Researcher: The target is a VOC family protein from Staphylococcus: MKFSPYLQLNGDTKEAIEFYENVFGARKLGVMTFGDIPTSPDFPLPPNVDHLVAHASIEIDGSTIMLADTFPGQPSEEGNLVIICITLDDKEQAHEIFEALAEDGQVEMPIAETSFSPAFGVVKDKFGVRFQIYTELNE

The starting binder is a nanobody: QWQLVESGGGLVQAGGSLRLSCTASGFSLSSNFTGWYRQTAGNEREWVAFINVVGSTTYADSVKGRFTISRDNAKNTVYLQMNSLKPEDTAVYYCAAFNFDYVRASWGQGTPVTVSS

In silico complex, binder last:
């Protein structure tokens, strides 16, 4: 049994994948747009969806994130119940990732040393995805 | 064999409701983009409603607010709830599934719906 986040983005999944490749070193496992689907004249797709990502998966250091675009008129709603926690062991890398995620985003808790982490922070990126940066203590 | 079987069609009076079902066998709808189409006599097939892998939906303008697409992954079934039916909704209704892993499309034989005035 494995748990993977599935991000429902509002038409900018391609841009988000490139962003996560730059920020996390993410690797594409597969990206399929609606334009890639084999269709026939008898079963046409809705108009103006060819560029939208129908399904994608990326891998980051053994973890998987799945992504897709919502249909026009059905935007995703941002909630506060779920946050993606990024756990790492290098505080300089944690600061670099946090600053990259904060670009055109919203800092919810500035990255800083706490009693439980050398670098800990919370940020919502420019796609509305919320991340918690948690740097582990070296024992 | 990958198969889609539609059911639930029939004759209904204007203003009435029907629920169409589409059950997949040989493959799972949970990893598919699925939708409903319809074809009226003498016309080309038109899309009606779609649901993506994570449950995002879209509808043709002619059915918005009256039709609802849904999916039950445990039953491997997609539904079309059709409310406030009009005579112009009379058509053969087809479901289709588009599988991303095999880059493949499948569709059913259709279920006829007749809406009388």
């Amino acid at each position: 049994m494995k748990f993977s986040p599935y991000l429902q983005l509002n038409g900018d999944t391609k841009e988000a994948i490139e962003f996560y490749e730059n920020v996390f070193g993410a690797r594409k496992l597969g990206v399929m747009t609606f334009g890639d689907i084999p269709t026939s004249p008898d079963f046409p797709l809705p108009p103006n969806v060819d560029h939208l990502v129908a399904h994608a998966s990326i891998e980051i250091d053994g973890s998987t994130i799945m992504l897709a675009d919502t249909f026009p008129g059905q935007p995703s709603e941002e909630g506060n119940l779920v946050i993606i926690c990024i756990t790492l062991d290098d505080k300089e890398q944690a600061h670099e990732i946090f600053e990259a995620l904060a670009e055109d985003g919203q800092v919810e808790m500035p990255i800083a040393e706490t009693s439980f982490s050398p670098a800990f922070g919370v940020v919502k990126d420019k796609f509305g995805v919320r991340f918690q940066i948690y740097t582990e203590l070296n024992e | 064999q990958w198969q889609l079987v539609e059911s639930g069609g029939g004759l209904v009076q204007a203003g009435g409701s029907l629920r169409l079902s589409c059950t997949a066998s040989g493959f799972s709808l949970s990893s598919n983009f699925t939708g409903w189409y319809r074809q009226t006599a003498g016309n080309e097939r038109e899309w009606v409603a779609f649901i993506n892998v994570v449950g995002s939906t879209t509808y043709a303008d002619s059915v918005k607010g009256r039709f609802t697409i849904s999916r039950d992954n445990a039953k491997n079934t997609v539904y079309l709830q059709m409310n406030s039916l009009k005579p112009e909704d009379t058509a053969v209704y087809y479901c289709a599934a588009f599988n991303f892993d095999y880059v493949r499309a499948s569709w059913g034989q259709g279920t006829p719906v007749t809406v009388s005035s």

How does it sit, with each chain numbered sequentially?

Modeller: The binder's framework residues Y37, R45, W47 and W107 lie along the target loop from D42 to P47. CDR2 meets target Y6, Q8 and D69 to F71, while CDR3 covers target M32, I37, P38, A54 and H55. In CDR1, F33 touches target F34, L45 and F71. All structures and binding effects here are computed estimates, untested by experiment.

Researcher: Imagine a mutant differing from the start only by F50->V + N52->F. How would its affinity compare?

Modeller: Its predicted affinity is lower. Both original CDR2 residues touch target F71, and binder N52 hydrogen-bonds to the target's D69 backbone. Losing those contacts may matter, but the mutant has no reliable pose, and neither replacement can be singled out.

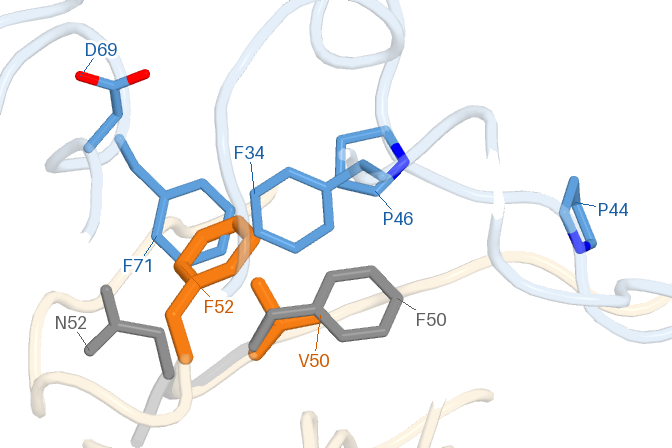
F50->V + N52->F laid onto the earlier pose, with old side chains gray, new ones orange, and target residues including P46, D69 and F71 blue. Dashes in these pictures mark polar contacts in a single prediction; only those that persist from model to model count as bonds in the text.

Researcher: In which direction does F100->R push binding?

Modeller: Downward, by prediction. F100 in CDR3 rests against target M32, I37, A54 and H55. Arginine's placement is uncertain, but its charge probably suits this largely nonpolar patch poorly.

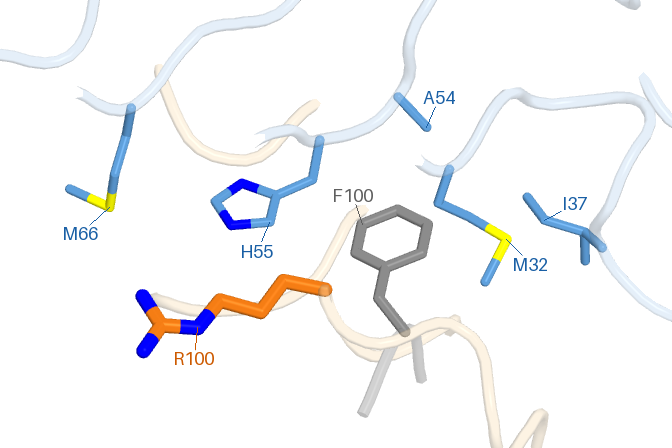
F100->R beside target M32, I37, A54 and H55.

Researcher: Would F33->V + V54->Y bind better or worse than the running best?

Modeller: Worse, as modelled. Valine shortens the side chain facing target F34, while tyrosine adds bulk where CDR2 meets target Y6 and Q8. The new contacts are unclear, and either could be responsible.

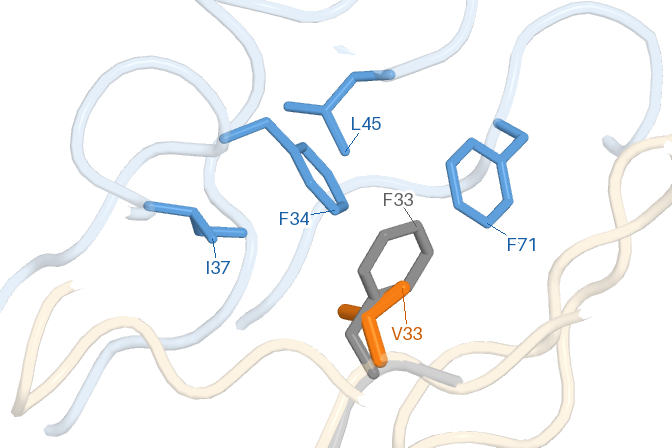
F33->V laid onto the earlier pose, near target F34, L45 and F71.

Researcher: How would F98->L + V103->I change the interaction?

Modeller: It is expected to weaken it. In CDR3, F98 touches target I37, and V103 touches target M32 and P38. Both replacements stay hydrophobic, so shape may be the issue, though no dependable pose shows how.

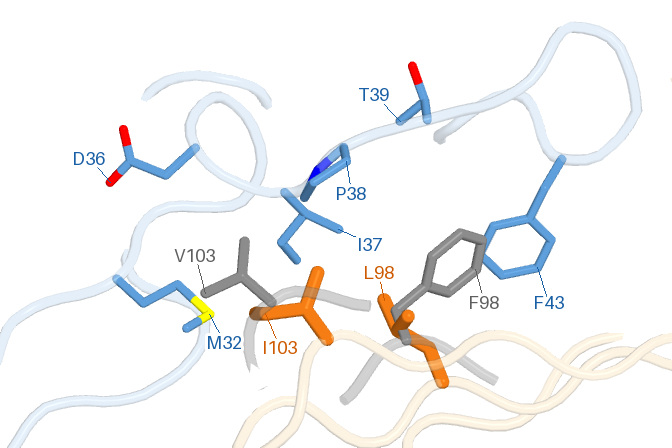
F98->L + V103->I with target M32, I37 and P38.

Researcher: Suppose only F33->L is made. How does affinity compare?

Modeller: It is predicted to be higher, making this the running best. Leucine keeps the contact with F34 in a target helix but gives up target L45 and F71, and binder F50 now reaches L45. A smaller hydrophobic residue may let its neighbours settle more closely.

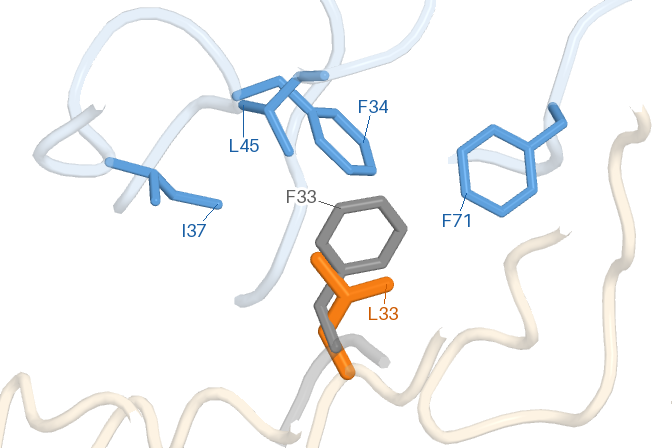
F33->L near target F34, L45 and F71.

Researcher: Which way does V54->G move binding?

Modeller: Upward in the predictions, so it is carried forward too. Valine presses against Y6 and Q8 on a target strand, whereas glycine only grazes Q8. The gain despite less contact suggests that CDR2 benefits from room or backbone freedom here.

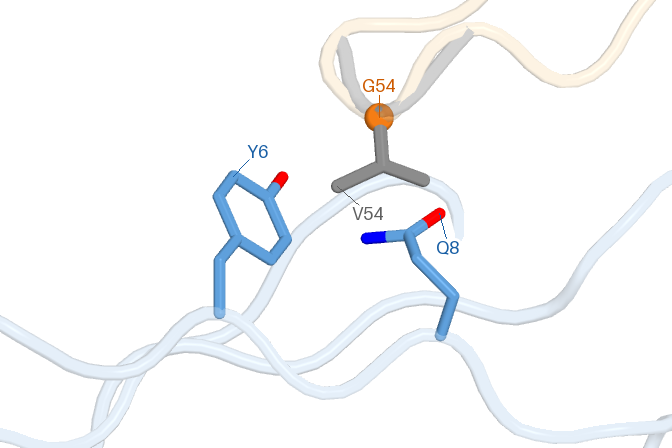
V54->G opposite target Y6 and Q8.

Researcher: Does the N52->L mutant bind better or worse than the running best?

Modeller: The prediction is worse. Leucine touches target F34, T70 and F71, and binder W47 picks up target L45, but the hydrogen bond to the target's D69 backbone disappears. A bulkier, nonpolar group may fit poorly beside that backbone.

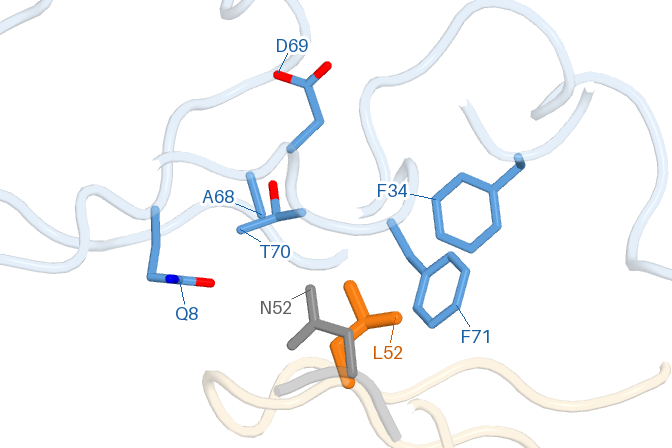
N52->L among target F34, D69, T70 and F71.

Researcher: What would N52->D + F100->W do to the interaction?

Modeller: It is predicted to weaken it greatly. Aspartate puts a charge where the binder meets target D69, risking repulsion, and tryptophan may crowd the patch around target M32 and H55. Without a trustworthy pose or separate mutants, both remain conjectures.

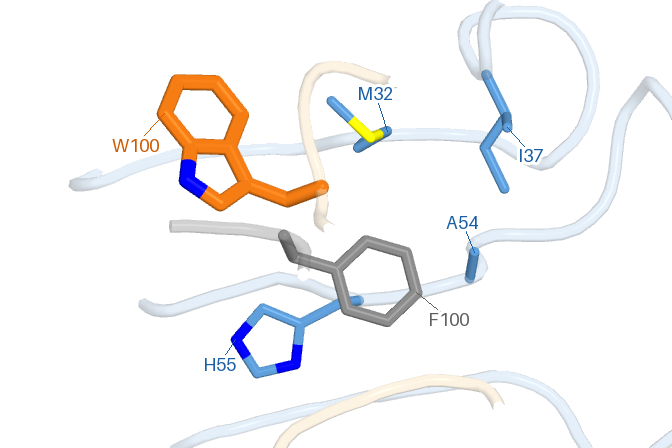
F100->W laid onto the earlier pose, beside target M32, I37, A54 and H55.

Researcher: Imagine the running best with G54->N + S56->G. How would its affinity compare?

Modeller: Far lower, as computed. Binder N54 gains packing against target Y6 and Q8 and a hydrogen bond to Q8. However, removing serine costs the contact with target T70 and the bond to the target's F71 backbone, and binder F50 loses F71 too. That lost anchoring and renewed crowding at binder position 54 could both contribute.

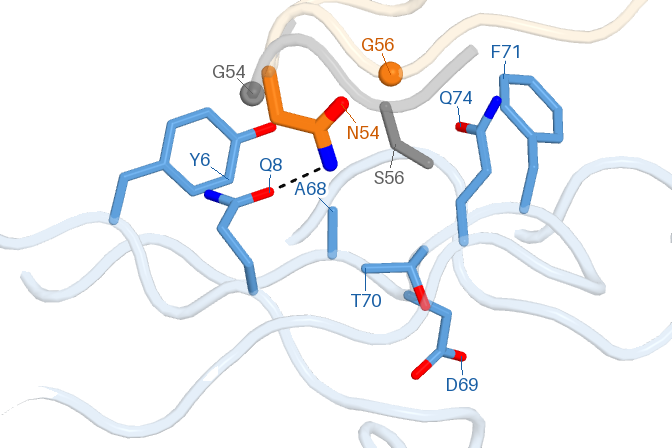
G54->N + S56->G with target Y6, Q8, T70 and F71.

Researcher: In which direction does S56->G + T57->A push binding?

Modeller: The modelled direction is downward. Binder position 57 only skims target F71 and Q74 with either side chain, while glycine again loses target T70 and the F71 backbone bond. The missing serine is the likelier cause, though it is not isolated.

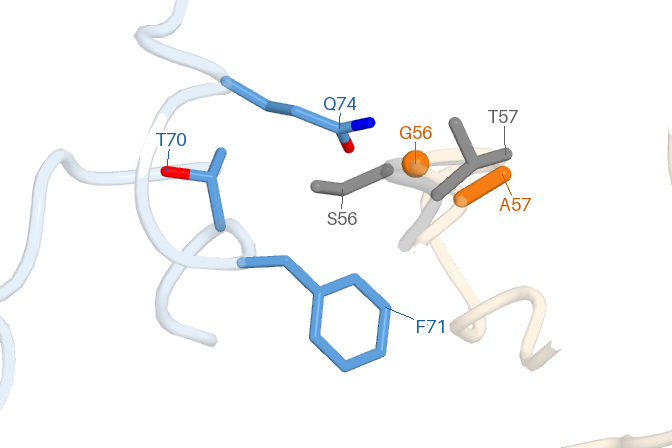
S56->G + T57->A beside target T70, F71 and Q74.

Researcher: Would N52->S bind better or worse?

Modeller: Neither; predicted binding is about the same, and the running best stands. Serine drops the bond to the target's D69 backbone and scarcely reaches F71, while binder T58 gains target P46. That hydrogen bond therefore looks dispensable.

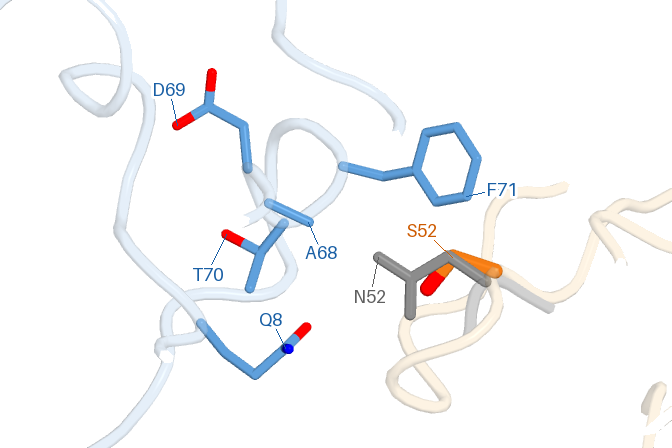
N52->S near target D69, T70 and F71.

Researcher: How would G54->W change the interaction?

Modeller: It would weaken it, according to the predictions. Tryptophan reaches target Y6, H55 and M66 and bonds to the target's L67 backbone, but the pose shifts. Despite other new contacts, binder W47, N52 and V53 lose target P47, F71 and Y6, respectively. Accommodating the ring seems to cost more than it returns.

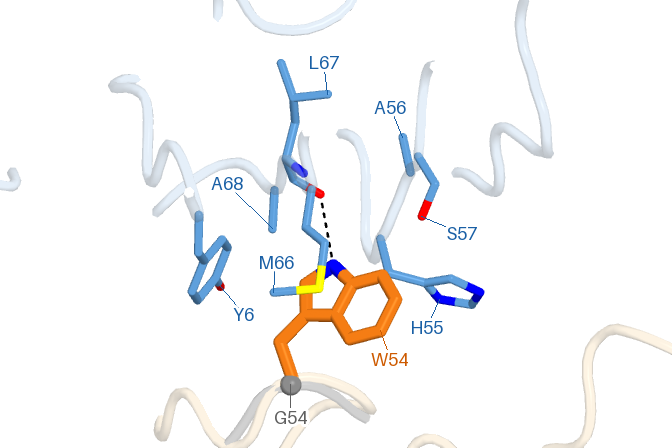
G54->W with the old binder laid onto the new pose, near target Y6, H55, M66 and L67.

Researcher: Picture a mutant differing only by F100->H + V103->H. Where does its affinity fall?

Modeller: It is predicted to be far below the running best. The histidines keep the same target partners, M32, A54 and H55 for the first and M32 and P38 for the second, but binder F98 loses M32 and P38. Polar rings are probably poor substitutes on this hydrophobic surface.

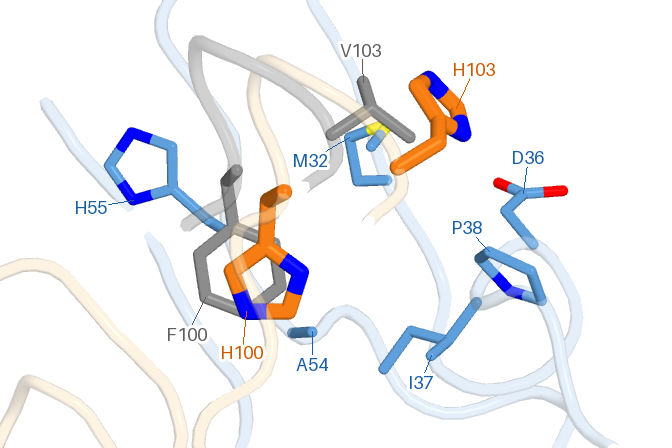
F100->H + V103->H with target M32, P38, A54 and H55.

Researcher: Which way does N32->S + N52->S push binding?

Modeller: Upward, as modelled, and the pair joins the running best. Binder S52 again gives up the bond to target D69, binder T58 gains target P46, and binder V103 eases away from target M32 and P38. Since N52->S alone changes little, N32->S appears to help, by itself or in combination. That CDR1 position has no consistent target contact before or after, so the contacts do not explain the gain.

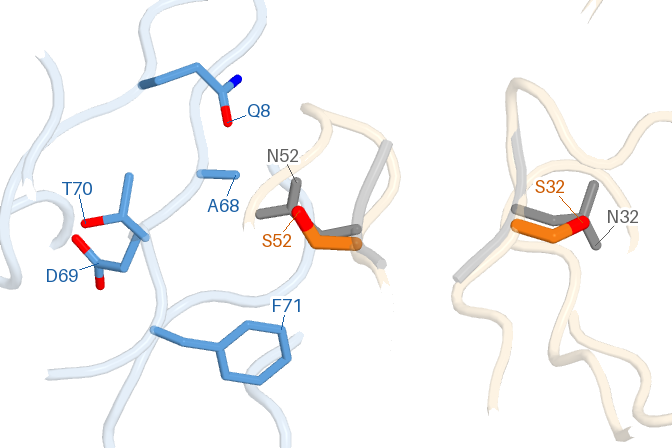
N32->S + N52->S, with target D69, T70 and F71 drawn.

Researcher: Would G54->Q bind better or worse than the running best?

Modeller: It is expected to bind worse. Glutamine lies against target Y6 and Q8, which glycine merely brushes. As with valine, filling that space may crowd the loop.

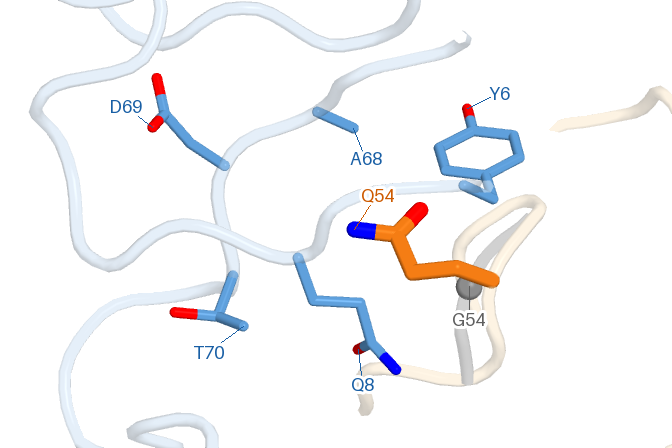
G54->Q facing target Y6 and Q8.

Researcher: How does V103->I alter the interaction?

Modeller: It likely leaves predicted binding unchanged, and valine stays. Isoleucine turns a glancing touch on target M32 into packing, without evident benefit. This points to F98->L as the liability in the earlier pair, although the background now differs.

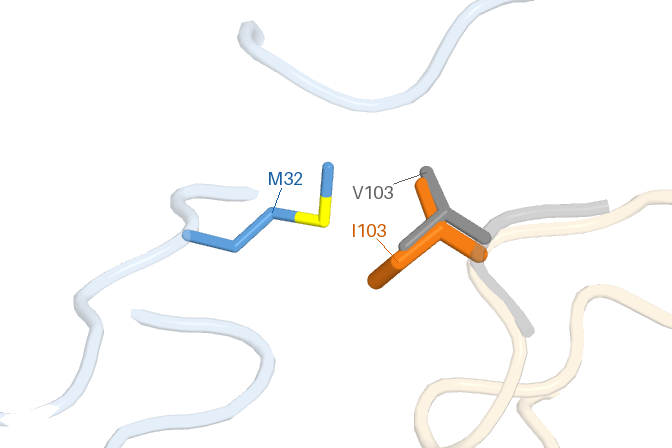
V103->I beside target M32.

Researcher: Imagine F98->V as the only difference. How would affinity compare?

Modeller: Computed affinity is lower. Binder F98 spans target M32, I37 and P38, while valine retains only I37. Binder V103 regains target M32, but that apparently cannot replace the ring's broad coverage.

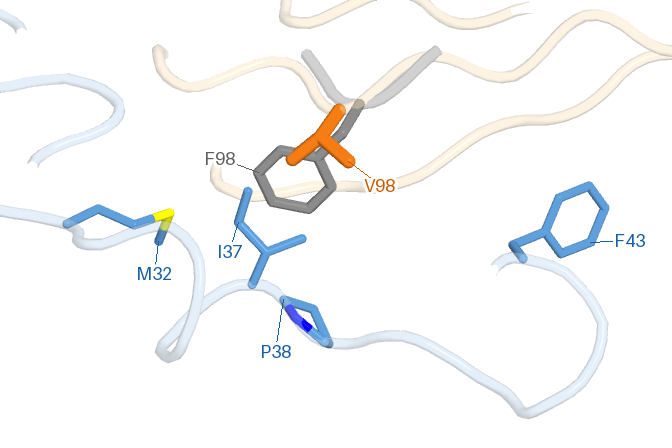
F98->V near target M32, I37 and P38.

Researcher: Which design is best overall?

Modeller: The one carrying N32->S + F33->L + N52->S + V54->G. It is predicted to bind far better than the start, with moderate confidence in its interface: QWQLVESGGGLVQAGGSLRLSCTASGFSLSSSLTGWYRQTAGNEREWVAFISVGGSTTYADSVKGRFTISRDNAKNTVYLQMNSLKPEDTAVYYCAAFNFDYVRASWGQGTPVTVSS

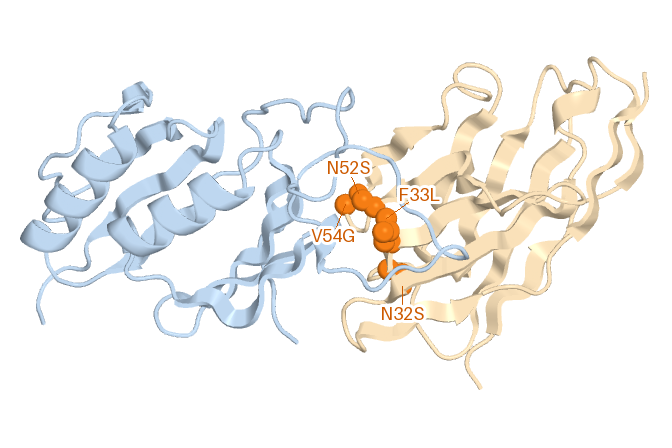
The final complex, with the target pale blue, the binder pale orange, and side chains differing from the start as orange spheres.

Researcher: What does this target want from a binder?

Modeller: The predictions favor hydrophobic coverage with a compact CDR2. Binder F98 and F100 supply phenyl rings for the patch around target M32 and I37, and leucine suits binder position 33 against target F34. The target's F43 to P47 loop is held by binder Y37, W47, F50, A96 and W107, although their individual importance is untested. Binder F50 and T58 also meet target F71, whose backbone takes a hydrogen bond from binder S56.

Elsewhere on the binder, they favor glycine at 54 and a small polar residue at 52, with serine there accompanied by serine at 32. Position 103 accepts valine or isoleucine. They disfavor added bulk at 52 or 54, a smaller residue at 98, charge at 100, and probably polar rings at 100 and 103 or loss of the S56 hydroxyl. Extra contacts are no guarantee of better predicted binding, especially opposite target Y6 and Q8, where leaving room fares best.